How does a binder grip a surface that mixes greasy side chains with positive charge? The site on the ribonuclease P protein component from Prevotellaceae poses this problem: its strands carry nonpolar residues, while nearby loops and helices carry lysines and arginines that are costly to pull out of water. The binder is a nanobody. All structures and binding outcomes here are computed predictions, not measurements.

Target sequence: MFPLRVVYLLTDQPDGDLQHVVPVKMMVSVSKRHFKRAVKRNRVKRQVREAYRQNKEIVVSSMADSPNRQLLLGFIWMSDELHDTDTVERSMQVLLKRVADKL

Starting nanobody: QVQLAESGGGLVQPGGSLRLSCSASGGDFGWYEFGWYRQAPGKQRELVASIFGLGGSYTNYADSVKGRFTISRDNVEKRVYLEMNNLKPEDTAVYYCNAELNDDEYWGQGTQVTVSS

Modelled complex:
């Protein structure tokens, strides 16, 4: 969902001890090809992380049925331009729902 | 806490080929986005190619290297490669391996590639 793409991986949590591992971990990639200035890339990363934080329950709730697994999410910025917070949040919601449907 | 080491640089004639290798130690290799950057004398460091983590299905290339260079990763050996074909004098630079995860960024020390007749 423009301006974001998502890739994901389900992995088994380590066997054995009680773990402090969260059910979902995420990362954000903003290529230097889109923005040569680190300030813009870091602004986009913060914007995407905040959109995730506000919407992460969409996938965290789906992981309740898979306590022995961890979901790894990668969000990839696809635009040569900045986008407003509402646009990024709508994209995040769509992507998280698509991931949750496949869990 | 990720350490990167490049190898495979050298002197090659125009039209030749080289394969750069970057070994990564420490951290969770599968999470990292890896990239190859280059810096020619008197120029700013530029992205050449990058490969996203989590299975490595998403890649980016600079326009100047598309069709000639291929980035790949080996999650078992924890290595990232740059296959460079049809090399040109303008490809002469120090090539750096880069690893990025969230706000963390790591660089190797670089390997020299020289394309000269």
């Amino acid at each position: 969902m423009f301006p974001l793409r998502v890739v994901y991986l389900l992995t088994d949590q380590p066997d054995g001890d009680l773990q402090h591992v969260v059910p979902v971990k995420m990362m954000v990639s903003v290529s230097k090809r889109h923005f040569k200035r680190a300030v813009k890339r870091n602004r986009v990363k913060r914007q995407v992380r905040e959109a995730y934080r506000q919407n992460k329950e969409i996938v965290v709730s789906s992981m309740a049925d898979s306590p022995n697994r961890q979901l790894l999410l990668g969000f990839i910025w696809m635009s040569d331009e900045l986008h407003d917070t509402d646009t990024v949040e709508r994209s995040m919601q769509v992507l998280l729902k698509r991931v949750a449907d496949k869990l | 806490q990720v350490q990167l080491a490049e190898s495979g640089g050298g002197l090659v004639q125009p039209g030749g080929s080289l394969r750069l290798s970057c070994s990564a130690s420490g951290g969770d290799f599968g999470w990292y986005e890896f990239g190859w950057y280059r810096q020619a004398p008197g120029k700013q460091r530029e992205l050449v190619a990058s490969i996203f983590g989590l299975g490595g299905s998403y890649t980016n290339y600079a326009d100047s290297v598309k069709g000639r260079f291929t980035i790949s990763r080996d999650n078992v050996e924890k290595r990232v490669y740059l296959e460079m074909n049809n090399l040109k004098p303008e490809d002469t630079a120090v090539y750096y391996c880069n690893a990025e995860l969230n706000d963390d960024e790591y660089w190797g020390q670089g390997t020299q590639v020289t394309v000269s007749s």

Numbering is sequential along each chain, not an antibody scheme. Every swap is in the nanobody, and each step is compared with the parent, the best design so far. The first parent is the starting nanobody, whose placement on the target is uncertain.

## Step 1: L101V

L101V, in CDR3, gives a predicted gain. The nanobody now takes a defined position, with V101 against target M27. The shorter, branched side chain may fit better beside the methionine, though there is no reliable earlier pose to compare. V101 is carried forward.

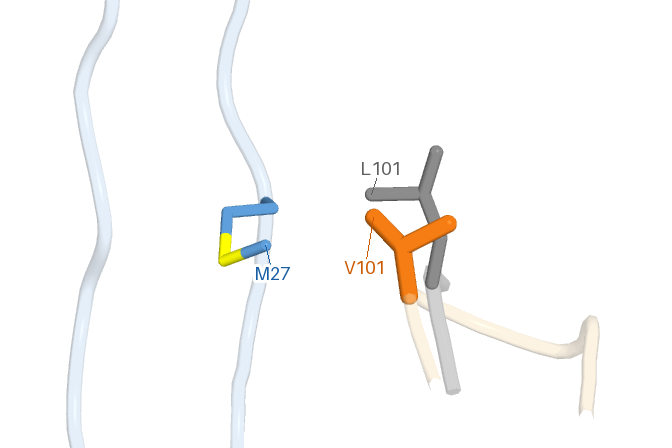
L101V beside target M27, with the old side chain in gray, the new one in orange and target residues in blue. Dashes in these pictures mark polar contacts in a single prediction; the text follows the consensus of the predictions, so the two can differ.

## Step 2: G53F

G53F, in CDR2, brings a large predicted loss. The glycine only grazes target V7, and with phenylalanine the complex can no longer be modelled with confidence. The contacts do not say why. The parent stays.

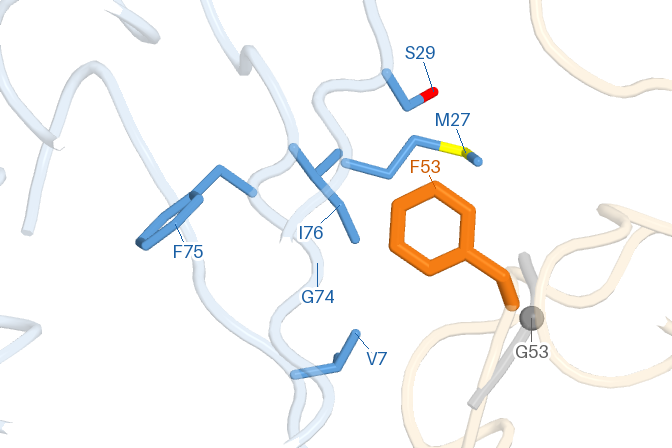
G53F with target V7, M27, S29, G74, F75 and I76.

## Step 3: G30I and G53F

Pairing G30I in CDR1 with G53F yields a predicted gain, and both swaps are kept. Position 30, previously without a lasting contact, now meets target L9. F53 lies across target V7, M27, S29, G74 and I76, where the missing side chain of G74 plausibly leaves room for a ring.

The whole pose moves. Binder W31 reaches target L73, binder L54 reaches target Y8, and binder D103 forms a salt bridge with target R41. Binder F52 leaves target M27 and G74, and binder N60 loses its hydrogen bond to target R33. Since G53F alone is a predicted loss, I30 appears to enable an arrangement in which the ring fits.

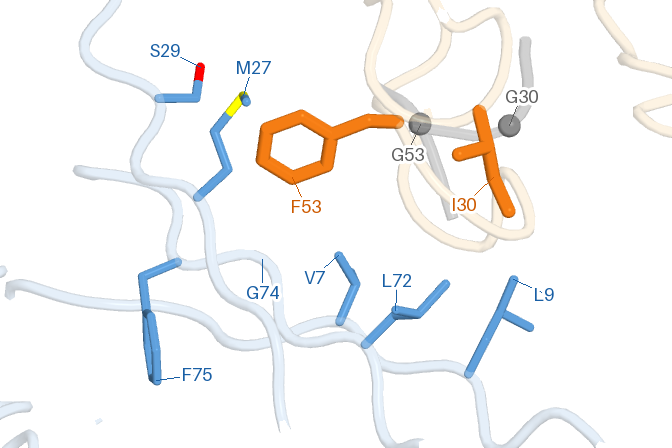
G30I and G53F with target V7, L9, M27, S29, L72, G74 and F75.

## Step 4: F53G and Y58N

F53G with Y58N, both in CDR2, produces a large predicted loss. In the parent, F53 covers the strands around target G74, and Y58 rests against target R5, I76 and M78. Without these rings no reliable pose remains. Lost nonpolar surface is a likely cause, but the swaps cannot be separated.

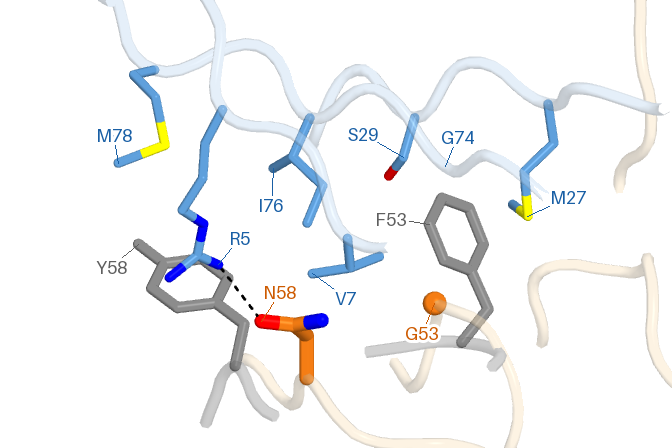
F53G and Y58N with target R5, V7, M27, S29, G74, I76 and M78.

## Step 5: F53G and V101L

Reverting with F53G and V101L is a large predicted loss. Leucine at 101 still touches target M27, as valine does, but G53 merely brushes target V7, and binder W31 slips off target L73. The vacated patch is the more visible defect. This design differs from the start only by G30I, so that swap alone falls well short of the parent.

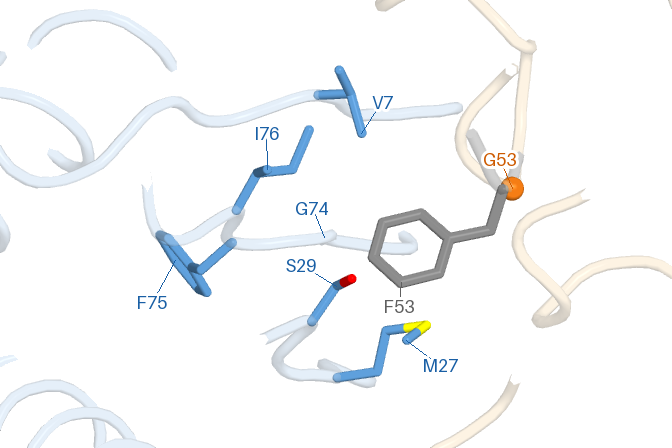
F53G with target V7, M27, S29, G74, F75 and I76.

## Step 6: W31Y and L54R

A large predicted loss follows W31Y in CDR1 and L54R in CDR2. The parent's W31 spreads over target K25, M26, M27, L72 and L73, while L54 sits among target V7, Y8, L72 and L73. The variant has no dependable pose. Tyrosine offers less surface and arginine brings charge to a greasy spot, so either could be responsible.

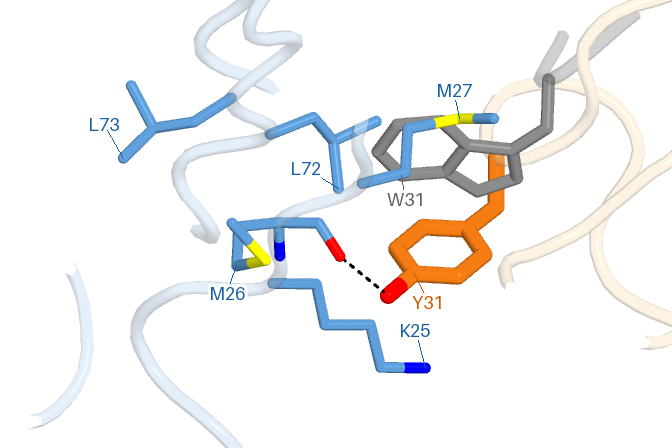
W31Y with target K25, M26, M27, L72 and L73.

## Step 7: S57M and E105W

S57M in CDR2 and E105W in CDR3 amount to a predicted loss. Both turn glancing contacts into fuller ones, M57 with target V7 and W105 with target K32. However, binder F52 leaves target S29, binder Y58 trades target M78 for V7, and binder D103 loses its salt bridge to target K45. The added bulk seems to disturb more than it supplies.

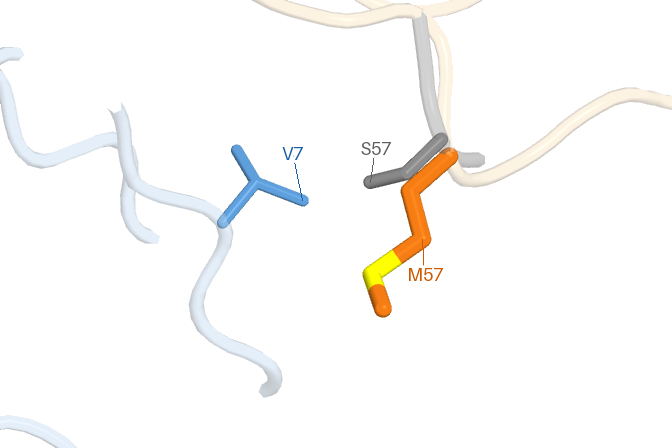
S57M beside target V7.

## Step 8: F53Y and L54M

F53Y and L54M look conservative, yet together they give a large predicted loss. Y53 keeps most of phenylalanine's contacts and adds a hydrogen bond to target S29, but loses target I76. M54 has the same neighbours as leucine, and binder Y58 again shifts from target M78 to V7. A crowded hydroxyl or a more flexible chain might be costly, though these modest changes do not explain the size of the loss.

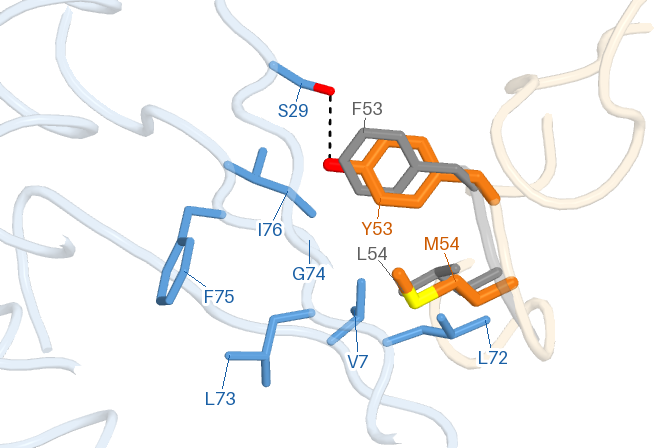
F53Y and L54M with target V7, S29, L72, L73, G74, F75 and I76.

## Step 9: S50D and D103N

S50D in CDR2 and D103N in CDR3 deliver a predicted gain. Serine 50 has no stable partner, whereas aspartate forms a salt bridge with target R33. Position 103 gives up salt bridges with target R41 and K45 for a hydrogen bond to target N42. The net charge is unchanged, so placement of the acid may matter, but neither swap can be credited alone. Both join the parent.

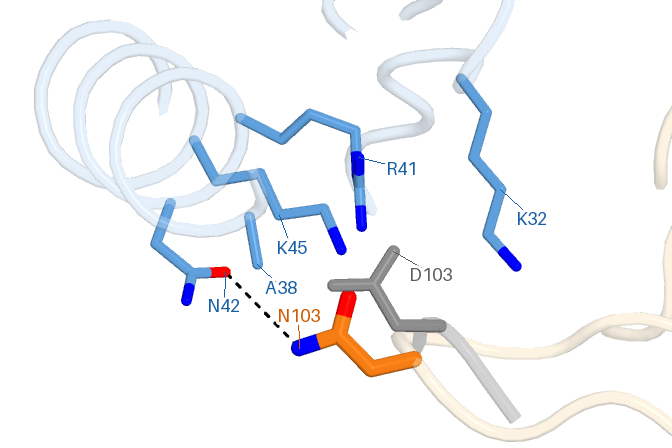
D103N with target K32, A38, R41, N42 and K45.

## Step 10: D50Y and F53L

With D50Y and F53L comes a predicted loss. Y50 leans against target R33 in place of the salt bridge. L53 holds target V7 and M27 but misses S29, G74 and I76, and binder W31 loses target L73. Leucine apparently covers too little of the patch, although the missing charge pair may also contribute.

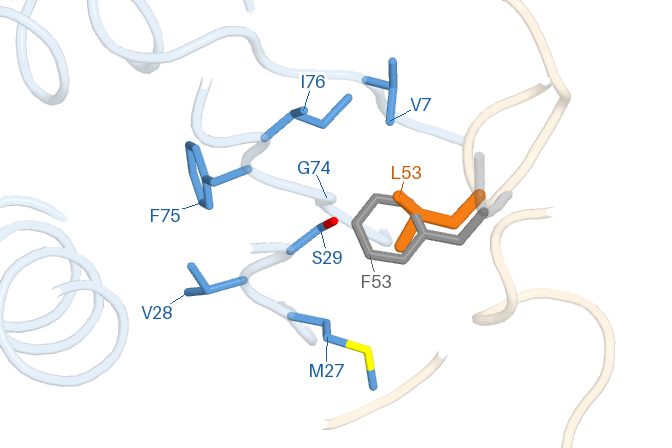
F53L with target V7, M27, V28, S29, G74, F75 and I76.

## Step 11: F53W and S57G

F53W plus S57G causes a large predicted loss. The parent has F53 seated over target G74 and S57 just skimming target V7; the variant has no convincing placement. Tryptophan may be too big for the space, or glycine may loosen CDR2.

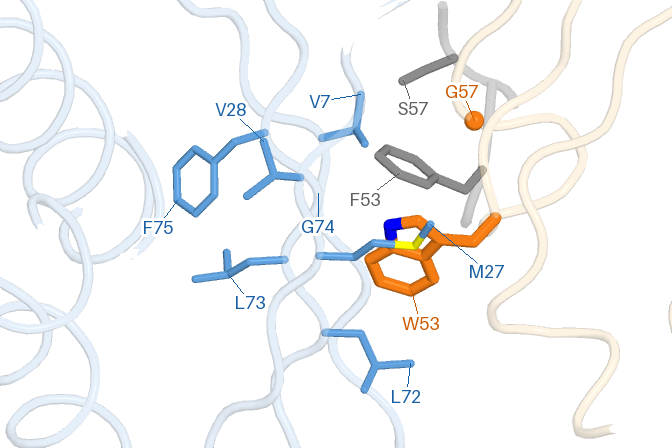
F53W and S57G with target V7, M27, V28, L72, L73, G74 and F75.

## Step 12: I30L and F53G

For I30L with F53G, the result is a large predicted loss. L30 leaves target L9 and only grazes target L72, while G53 replaces the ring's packing with a backbone hydrogen bond to target S29.

Binder E33, Y37 and F52 find target M27, K32 and S31, respectively. Meanwhile, binder W31, D50 and F52 lose target L73, R33 and S29. The scattered new contacts seem a poor substitute for the nonpolar core.

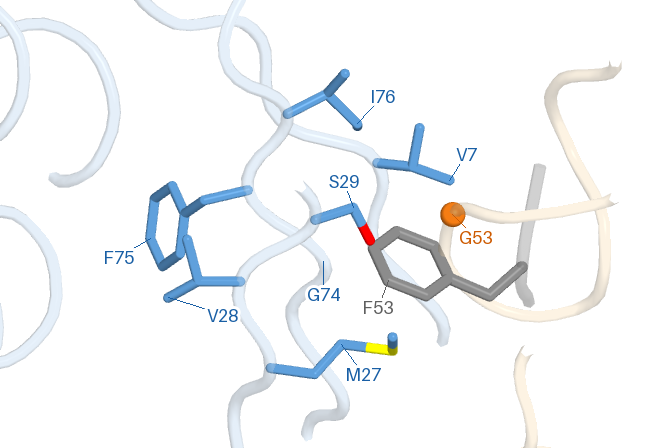
F53G with target V7, M27, V28, S29, G74, F75 and I76.

## Step 13: L54H

L54H alone is enough for a large predicted loss. The parent's leucine nestles among target V7, Y8, L9, L72 and L73, and with histidine the pose becomes uncertain. A flat, polar ring probably suits this greasy spot poorly, in line with the design carrying arginine here.

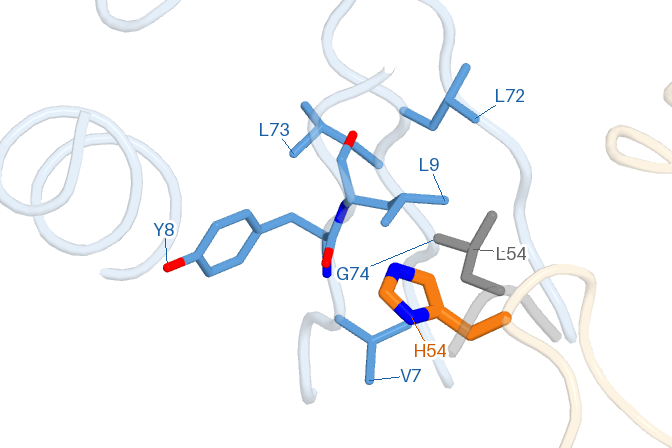
L54H with target V7, Y8, L9, L72, L73 and G74.

## Step 14: F52V

F52V, in CDR2, registers a predicted loss. Phenylalanine presses against target S29 and I76, which valine hardly reaches. Binder F53 picks up target V28 but loses V7 and I76, and binder D50 parts from target R33. This suggests that a ring at 52 also holds its neighbours in position.

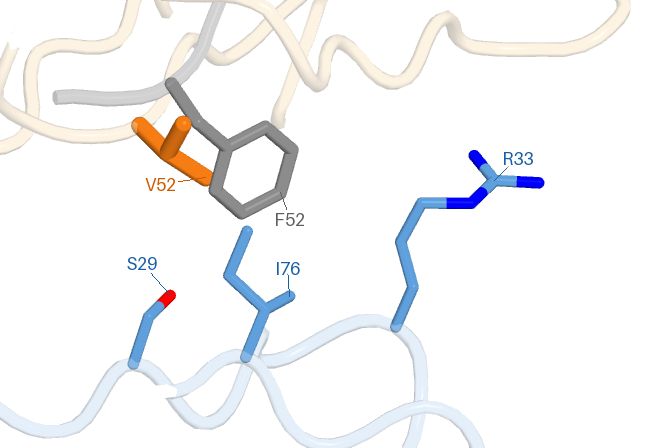
F52V with target S29, R33 and I76.

## Step 15: E33L

The CDR1 swap E33L leads to a large predicted loss. Glutamate hydrogen-bonds to target S29, whereas leucine makes only faint contact with it. Farther off, binder I30 loses target L9 and binder L54 loses target L73. Leucine may be unsettling the loops, so the missing hydrogen bond need not be the cause.

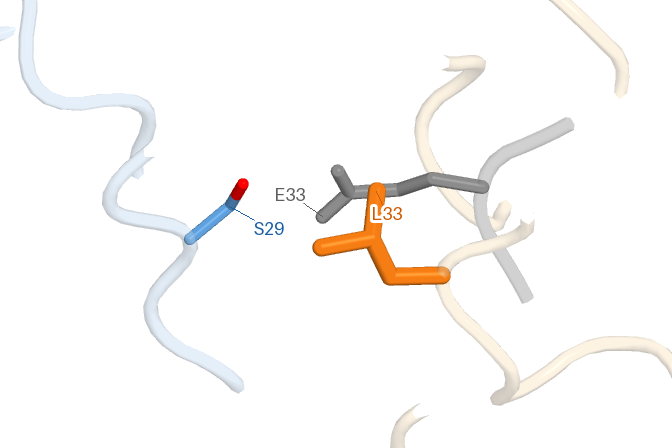
E33L beside target S29.

## Step 16: E33T and F52Y

E33T and F52Y together earn a predicted gain and are carried forward. T33 gives up the hydrogen bond to target S29 and has no persistent target contact, so that bond is dispensable in this setting. Y52 keeps the ring against target S29 and I76. No new contact at either position explains the gain, and either swap could account for it.

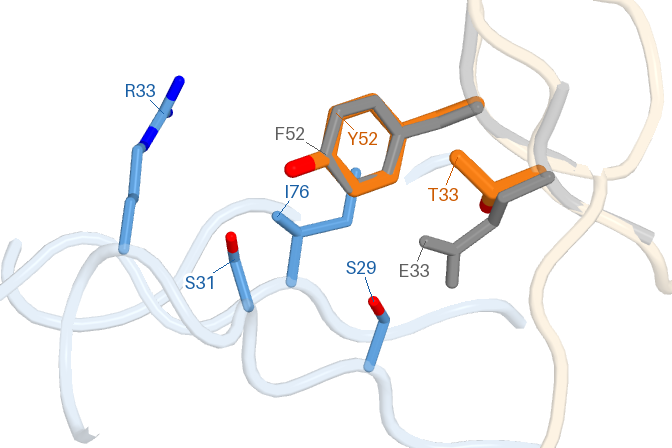
E33T and F52Y with target S29, S31, R33 and I76.

## Step 17: F53G and N103D

Combining F53G with N103D incurs a large predicted loss. G53 again offers just a backbone hydrogen bond to target S29, and binder W31 loses target L73, while binder N60 gains contact with target R33. N103 hydrogen-bonds to target N42 and K45, but aspartate only skirts these and R49. The result matches the other F53G steps, leaving the share due to N103D unclear.

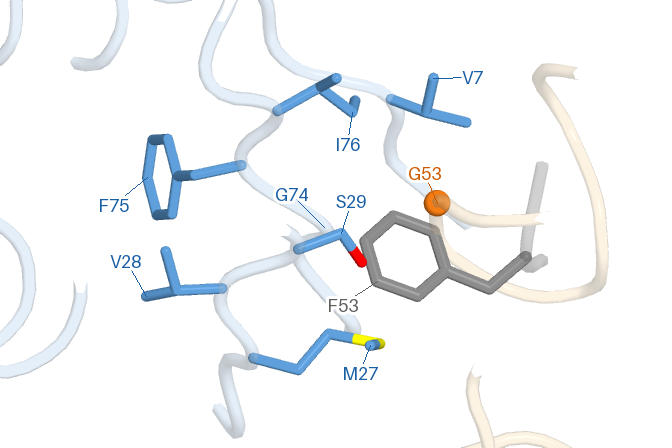
F53G with target V7, M27, V28, S29, G74, F75 and I76.

## Step 18: Y58K and N103P

Y58K and N103P make for a large predicted loss. K58 still contacts target R5 and I76, but misses M78 and puts positive charge beside that arginine. P103 loses asparagine's hydrogen bonds to the target. Binder N102 takes over contact with target K45, and binder L54 leaves target L9. Charge repulsion and lost hydrogen bonds are both plausible causes.

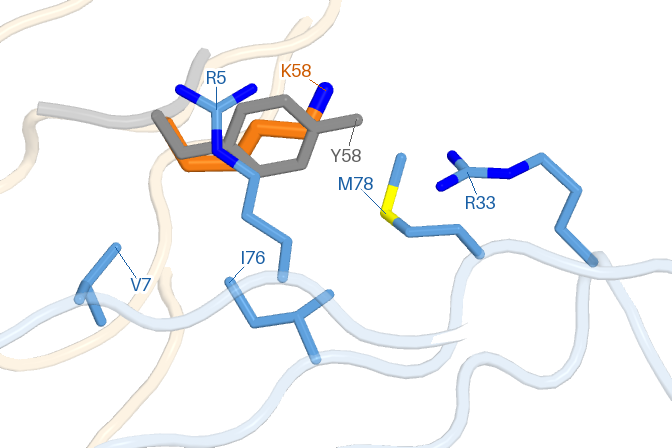
Y58K with target R5, V7, R33, I76 and M78.

## What the target wants

The best design comes from step 16 and carries G30I, E33T, S50D, F52Y, G53F, L101V and D103N. It is a large predicted gain over the start, with a confidently modelled interface.

Final nanobody: QVQLAESGGGLVQPGGSLRLSCSASGGDFIWYTFGWYRQAPGKQRELVADIYFLGGSYTNYADSVKGRFTISRDNVEKRVYLEMNNLKPEDTAVYYCNAEVNNDEYWGQGTQVTVSS

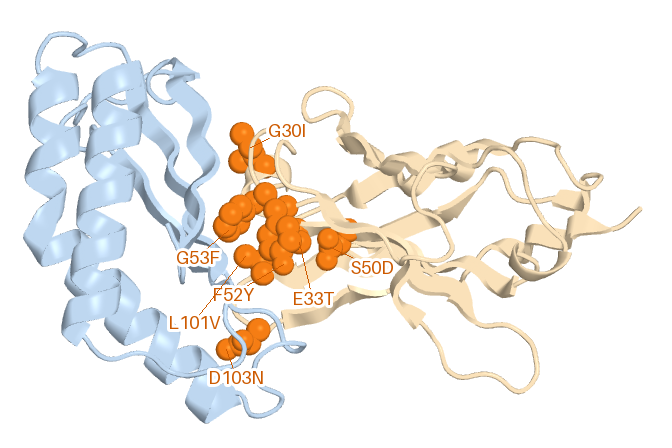
The final complex, with the target in pale blue, the nanobody in pale orange and side chains that differ from the start as orange spheres.

The predictions favor a closely fitted nonpolar cover for the target's strands. At its centre is binder F53 over target G74, favored in combination with binder I30 against target L9. Binder W31 and V101 share target M27, and binder L54 fills the patch around target V7 and L73. Rings at binder 52 and 58 flank target I76.

At the edges, the predictions favor selective polar contacts: binder N103 with target N42 and K45, and a salt bridge from binder E105 to target K32. Binder D50 and T33 arrive in favorable pairs of swaps, though neither is a steady contact in the final model.

The clearest things to avoid, each a predicted loss on its own, are histidine at binder 54, valine at 52 and leucine at 33. Paired swaps also argue against replacing F53 once it is seated, adding bulk at binder 57 and 105, or placing positive charge beside target R5.